# Pairing a nanobody loop with a CBS domain protein

An exposed β-strand poses a particular chemical problem. Its backbone amides and carbonyls already form hydrogen bonds with water, so a binder must replace those bonds in the proper geometry while accommodating the oily and charged side chains nearby. The target here, a CBS domain-containing protein from Nitrososphaerota, presents such a site to a nanobody (VHH). All structures and binding effects described below are predicted by computation rather than measured in a laboratory.

Target sequence: MAAGVVRDIMTKQIVMIDHDKSALEAAGIMAEKGISSVFVVRNGDPVGIVSERDFIKKICAKELPIAQVKIGDIMSKILTTADPEMPIEVAVQRMVNHKIRRLPIMEDGKLVGIITVTDLARHLRTTLLLEGALSDFSNIDDVFTTMDQDDKH

Starting nanobody: EVQLVESGGGLVQPGGSLRLSCAASGFSVSSATMSWVRQAPGKGLEWIGEISTSGKIKYNPSLKSLVTISRDNSKNTLYLQMNSLRAEDTATYYCTAIEFLGDGPGIYVLYWGQGTTVTVSS

Co-folded model of the target and the binder:
């Protein structure tokens, strides 16, 4: 099958925030750009990701003053990545296996994109419409289950 | 909405010349640091050079004699002129941009284009 690769669907706009910036500044940029996550950098190198869920779990639920929290203190370290030539279905399996909703896309040690479960869902919907049939990849149900877990409780 | 779209790739014979274009939308090319990066098959990313907001151009020293970067602000387009092309210049060529946000250099957006493929073969 002429399966698409990660490069075809990944988000190529990558918002970077230095680890010493406040969580308030990060929240402001995320709201302005309409994005749900940002990359945290240290000395120009990507070291972590912060999502909206991190704000809820690590700041709001702990009643911390957001302007006094450094974004580096609430980030999730980047442990699992993919390359742009990886087939999309392999990337989906990796996200399921590692229970992650955001997969950084790295090429030669450089960040070139990101894939979210929402991006995968939109790509799948487009592919199904173009092919006129529901594609039953082994990980599709698991990807939608992961989205539901983020949206529920 | 920001987009970077490269074009001008294709098949060229050794010794030939080629000009790549990167059409930008959603921002002015004069308002960002614009760069060219390439990736040969099976190899890592290689920075070619950049043009700053002030118009200052820097090149990878190993490629400086082969390439020229320019921009046309009226067409909002970045260019890469390549001359005396060799088989080793076969690669996918990417346009990138860095747009600074907020206070100082600690918050920025890195944009990548889709890439355009250059094949140098007889």
């Amino acid at each position: 099958m002429a399966a698409g690769v990660v490069r075809d669907i990944m988000t190529k706009q990558i918002v970077m925030i230095d680890h010493d910036k406040s969580a308030l500044e990060a929240a402001g940029i995320m709201a302005e750009k309409g994005i749900s996550s940002v990359f945290v950098v240290r000395n120009g190198d990507p070291v972590g990701i912060v999502s909206e869920r991190d704000f809820i779990k690590k700041i709001c639920a702990k009643e911390l003053p957001i302007a006094q929290v450094k974004i580096g203190d609430i980030m999730s370290k980047i442990l699992t990545t993919a390359d742009p030539e990886m087939p999309i279905e392999v990337a989906v399996q990796r996200m399921v296996n590692h229970k992650i909703r955001r997969l950084p896309i790295m090429e030669d040690g450089k960040l070139v994109g990101i894939i979210t479960v929402t991006d995968l869902a939109r790509h799948l919907r487009t592919t199904l419409l173009l092919e006129g049939a529901l594609s039953d990849f082994s990980n599709i149900d698991d990807v939608f289950t992961t989205m539901d877990q983020d949206d529920k409780h | 909405e920001v987009q970077l779209v490269e074009s001008g790739g294709g098949l060229v014979q050794p010794g030939g010349s080629l000009r790549l274009s990167c059409a930008a939308s959603g921002f002015s090319v004069s308002s960002a640091t614009m760069s060219w990066v390439r990736q040969a098959p099976g190899k890592g990313l290689e920075w070619i050079g950049e043009i700053s907001t002030s118009g200052k151009i820097k090149y990878n020293p190993s490629l400086k004699s082969l390439v020229t970067i320019s921009r046309d602000n009226s067409k909002n387009t970045l260019y890469l002129q390549m001359n005396s092309l060799r088989a080793e210049d076969t690669a996918t060529y990417y346009c990138t941009a860095i747009e600074f946000l907020g206070d100082g250099p600690g918050i920025y957006v890195l944009y990548w284009g889709q890439g355009t493929t250059v094949t140098v073969s007889s």

Numbering runs sequentially along each chain and follows no antibody scheme. In the starting model, the nanobody's third complementarity-determining region (CDR3) and the framework just after it lie alongside the target strand. Binder residues Gly106, Tyr108, Leu110 and Trp112 form backbone hydrogen bonds with target residues Asp18, Met16, Ile14 and Lys12, respectively. Each mutant is made from, and compared with, the best design so far, called the parent sequence.

## Mutant 1: G106Q

Glutamine replaces the binder's Gly106, whose backbone pairs with target Asp18. Should G106Q be made, recognition of the target is predicted to deteriorate sharply. No reliable bound arrangement emerges. There may be no room for a side chain here, or the loop may need backbone angles that only glycine adopts easily.

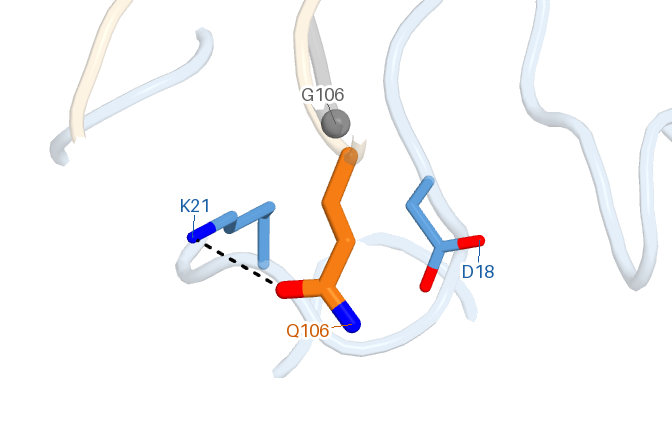
G106Q near target Asp18 and Lys21, with the old residue in gray, the new one in orange and target residues in blue. The close-ups each come from a single predicted structure, whose polar contacts are dashed; the description keeps to bonds found in a majority of the models.

## Mutant 2: L110E

The binder's Leu110, which pairs with the backbone of target Ile14 and rests against that residue, becomes glutamate. In the model, the L110E mutant looks like a worse binder than the parent sequence. Glu110 forms a salt bridge with target Lys110 but gives up both Ile14 interactions. Among other shifts, framework Gln39 and Leu45 lose contacts with target Glu107 and Asp108. The ion pair probably cannot repay these losses.

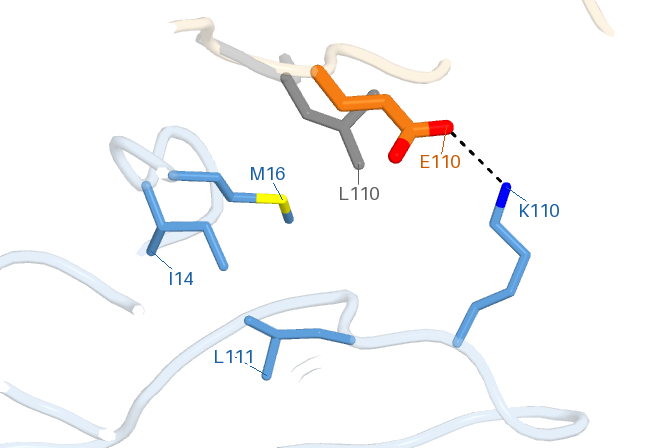
L110E with target Ile14, Met16, Lys110 and Leu111.

## Mutant 3: L110Y

Tyrosine takes the place of the same leucine beside target Ile14. The predicted outcome of L110Y is a large loss of binding. The nanobody can no longer be placed with confidence, perhaps because a broad, rigid ring disturbs the strand pairing.

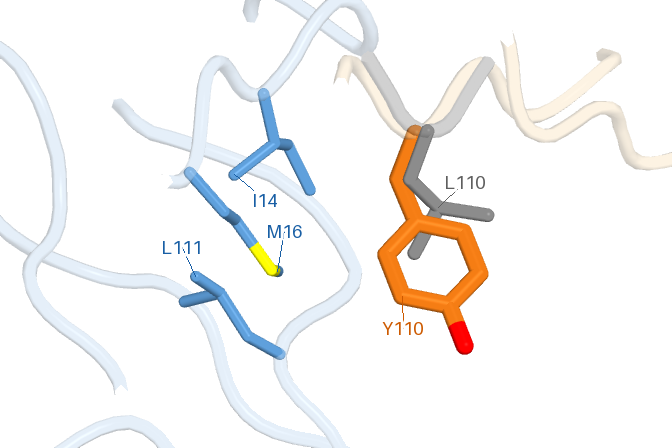
L110Y with target Ile14, Met16 and Leu111.

## Mutant 4: Y111R

The binder's Tyr111, which lies against target Gln13, becomes arginine. With Y111R in place, recognition of the target is expected to improve. Arg111 also lies against Gln13, while binder Val109 loses its contact with target Val15, so the contacts do not explain the gain. A flexible, well-hydrated side chain may simply suit this polar neighborhood. Y111R enters the parent sequence.

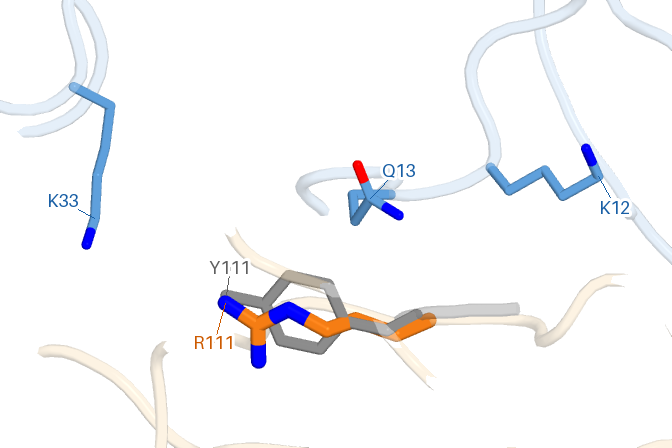
Y111R with target Lys12, Gln13 and Lys33.

## Mutant 5: Y108F

This replacement removes the hydroxyl from binder Tyr108, which pairs with the backbone of target Met16 and leans on that residue. The Y108F mutant looks, by prediction, like a much worse binder than the parent sequence. Phe108 keeps both interactions, and binder Leu110 even gains contact with target Ile14 and Met16. The hydroxyl appears to matter, although the contacts do not show why.

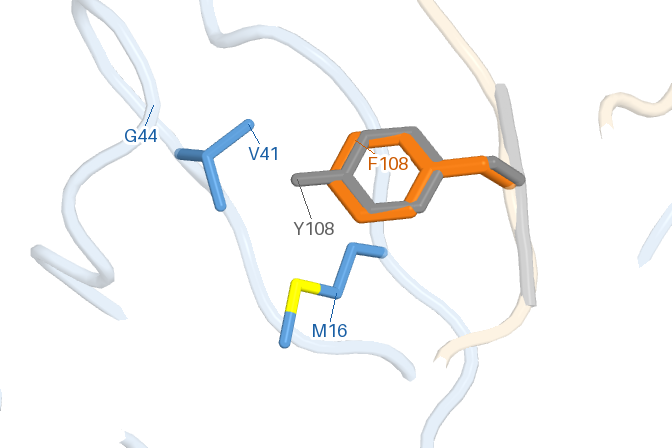
Y108F with target Met16, Val41 and Gly44.

## Mutant 6: I107L

The binder's Ile107, nestled among target Ile17, Lys21 and Ile29, is exchanged for its isomer leucine. The computed outcome of I107L is a severe loss of binding, and no dependable complex is obtained. The two side chains are similarly hydrophobic, so shape is the likely cause: isoleucine branches at its β-carbon, which favors an extended backbone and may fit this patch more closely.

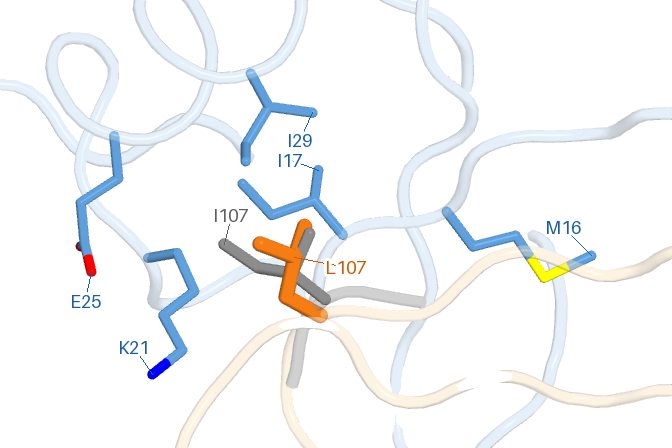
I107L with target Met16, Ile17, Lys21, Glu25 and Ile29.

## Mutant 7: L110F

Phenylalanine replaces binder Leu110, whose only clear contact in the current parent sequence is its backbone bond to target Ile14. Should L110F be made, modelled recognition of the target will deteriorate greatly. The bond survives and the ring meets target Ile14 and Met16, so the contacts alone give no explanation. Accommodating the extra bulk may strain the pairing.

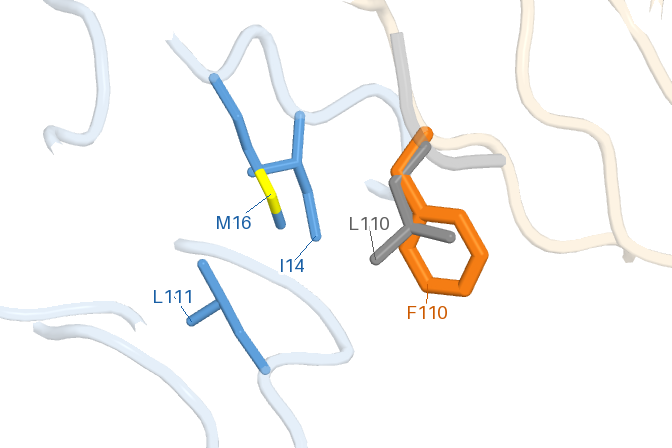
L110F with target Ile14, Met16 and Leu111.

## Mutant 8: I107Y

Tyrosine is substituted for binder Ile107, the residue touching target Ile17, Lys21 and Ile29. The I107Y mutant is predicted to be a far poorer binder than the parent sequence. Its position on the target becomes uncertain. Like leucine, tyrosine lacks the β-branch, and its ring may also be too large for the patch.

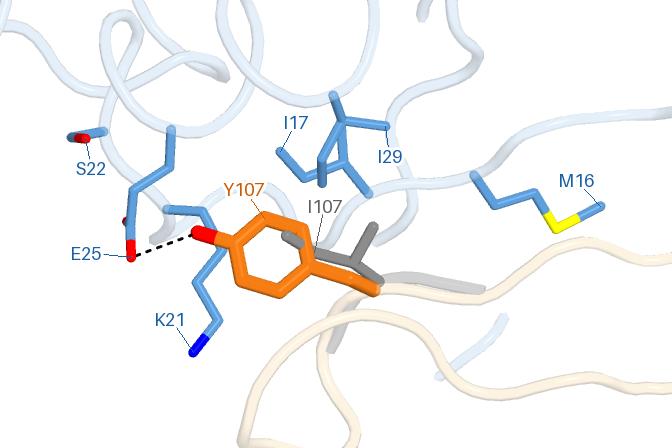
I107Y with target Met16, Ile17, Lys21, Ser22, Glu25 and Ile29.

## Mutant 9: L101I

Earlier in CDR3, Leu101 touches target Ile29 and Lys33, and here it becomes isoleucine. The predicted outcome of L101I is a gain in binding. Ile101 retains only the Ile29 contact, so added packing is not the evident cause. Its β-branch may instead steady the loop. The parent sequence now carries L101I/Y111R.

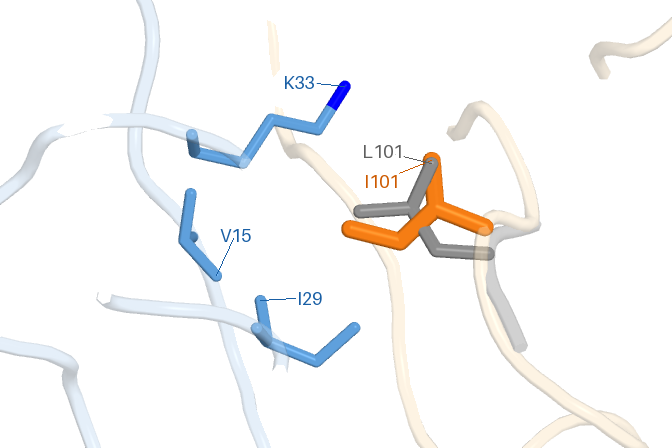
L101I with target Val15, Ile29 and Lys33.

## Mutant 10: G106A

Alanine adds a methyl group to binder Gly106, the backbone partner of target Asp18. If G106A is made, recognition of the target is expected to fall steeply. The model settles on no trustworthy binding mode, which suggests that the difficulty with glutamine goes beyond its length or polarity.

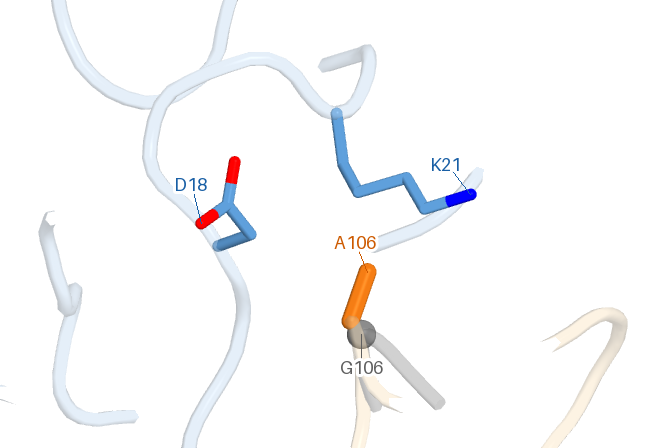
G106A with target Asp18 and Lys21.

## Mutant 11: G106T

The same glycine, opposite target Asp18, becomes threonine, a residue common in β-strands. In the computation, the G106T mutant looks like a much weaker binder than the parent sequence, and it yields no convincing complex. Three dissimilar side chains give one result, pointing to a need for glycine's small size or backbone freedom.

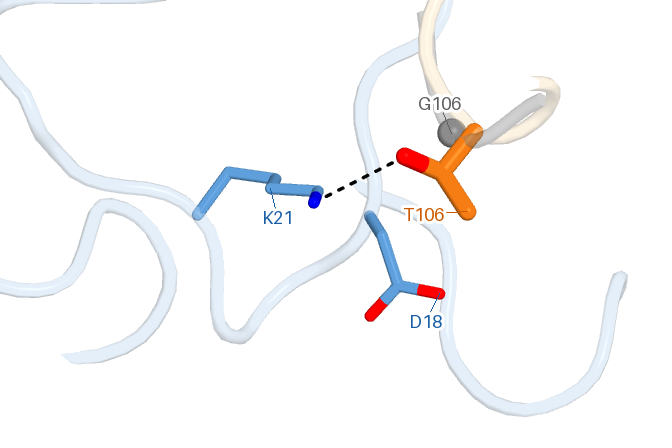
G106T with target Asp18 and Lys21.

## Mutant 12: Y108N

Asparagine, small and polar, replaces binder Tyr108 where it pairs with and rests on target Met16. The modelled outcome of Y108N is a large loss of binding, with no well-defined placement on the target. Read together with Y108F, this suggests that neither a ring nor a polar group suffices alone, whereas tyrosine supplies both.

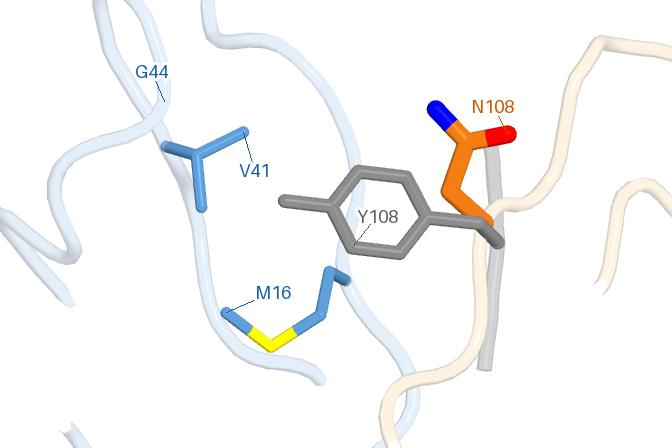
Y108N, overlaid on the earlier design's pose, with target Met16, Val41 and Gly44.

## Mutant 13: D103P

The binder's Asp103, in CDR3, only grazes target Lys21 and is replaced by proline. Should D103P be made, recognition of the target is predicted to improve. Pro103 merely brushes target Lys21 and Glu25, which hardly accounts for the gain. Proline may preorganize the loop, and removing a negative charge near Glu25 may relieve repulsion. The parent sequence becomes L101I/D103P/Y111R.

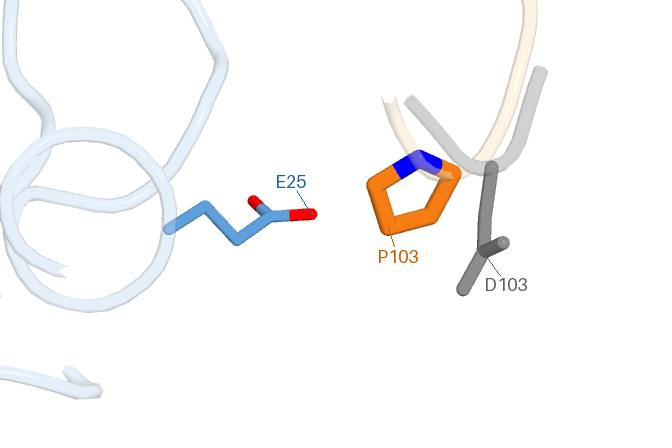
D103P with target Glu25.

## Mutant 14: R111Y

The binder's Arg111, lying against target Gln13, reverts to tyrosine. The R111Y mutant looks, in the model, like a far worse binder than the parent sequence. Tyrosine still touches Gln13, so the contacts again fail to distinguish the two residues, but the preference for arginine persists in the altered loop.

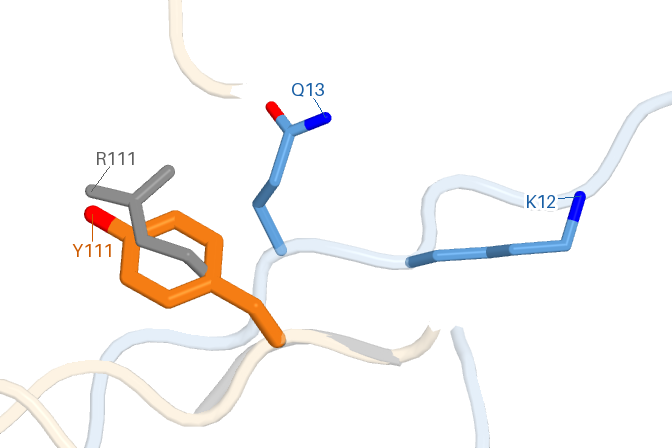
R111Y with target Lys12 and Gln13.

## Mutant 15: L110F

In the present parent sequence, Leu110 pairs with target Ile14 and rests on target Met16. Phenylalanine is tested in this setting. The computed outcome of L110F is a large loss of binding. Phe110 preserves both interactions, so the cause is not visible in the contacts, though a poor fit for aromatic rings would agree with the earlier mutants.

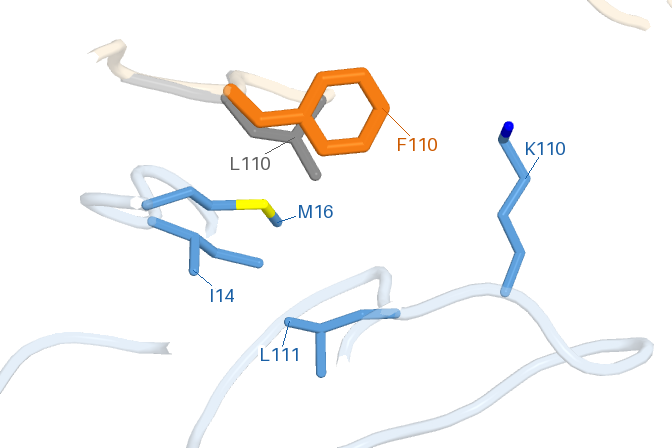
L110F with target Ile14, Met16, Lys110 and Leu111.

## Mutant 16: L110E

Glutamate replaces the same leucine beside target Ile14 and Met16. With L110E in place, recognition of the target is predicted to deteriorate sharply. Glu110 keeps both interactions and adds a salt bridge to target Lys110. Binder Arg111 and Gln114 gain hydrogen bonds to target Gln13 and Lys12, respectively, while binder Trp112 gains contact with target Lys110 but loses its bond to the backbone of target Leu111. The cost of stripping water from a carboxylate beside nonpolar residues plausibly outweighs the additions.

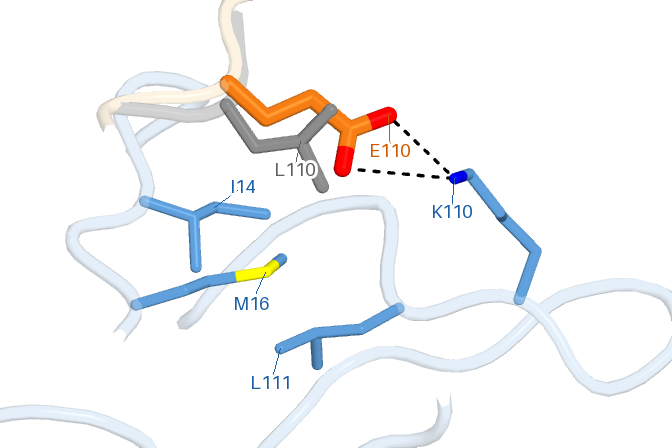
L110E with target Ile14, Met16, Lys110 and Leu111.

## L101I/D103P/Y111R and the demands of the site

The best design carries L101I/D103P/Y111R. It is predicted to bind far better than the starting nanobody, and its interface is modelled with confidence.

Final sequence: EVQLVESGGGLVQPGGSLRLSCAASGFSVSSATMSWVRQAPGKGLEWIGEISTSGKIKYNPSLKSLVTISRDNSKNTLYLQMNSLRAEDTATYYCTAIEFIGPGPGIYVLRWGQGTTVTVSS

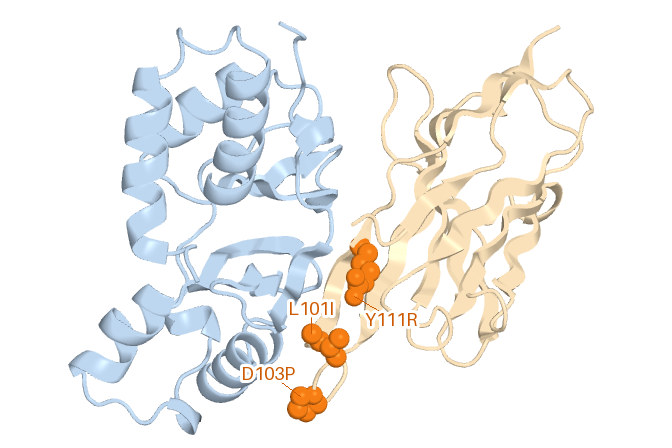
The whole final complex, with the target in pale blue, the binder in pale orange and the side chains that differ from the start as orange spheres.

The predictions favor a binder that pairs its backbone with the target from Lys12 to Asp18, using Gly106, Tyr108, Leu110 and Trp112, while its Ile107 covers the patch around target Ile17 and Ile29. The framework, untested by replacement, adds support: Gln39 bonds to target Glu107, Tyr94 bonds to target Arg7, and Leu45 rests against target Glu107, Asp108 and Lys110.

Among the binder residues tried, the predictions prefer glycine at 106, β-branched isoleucine at 107, tyrosine with both ring and hydroxyl at 108, and aliphatic leucine at 110. The predicted gains lie beside this core, in isoleucine at 101, proline at 103 and arginine at 111. The models argue against adding a side chain at 106, reshaping 107, trimming 108, or placing an aromatic ring or negative charge at 110, even when the replacement creates new contacts.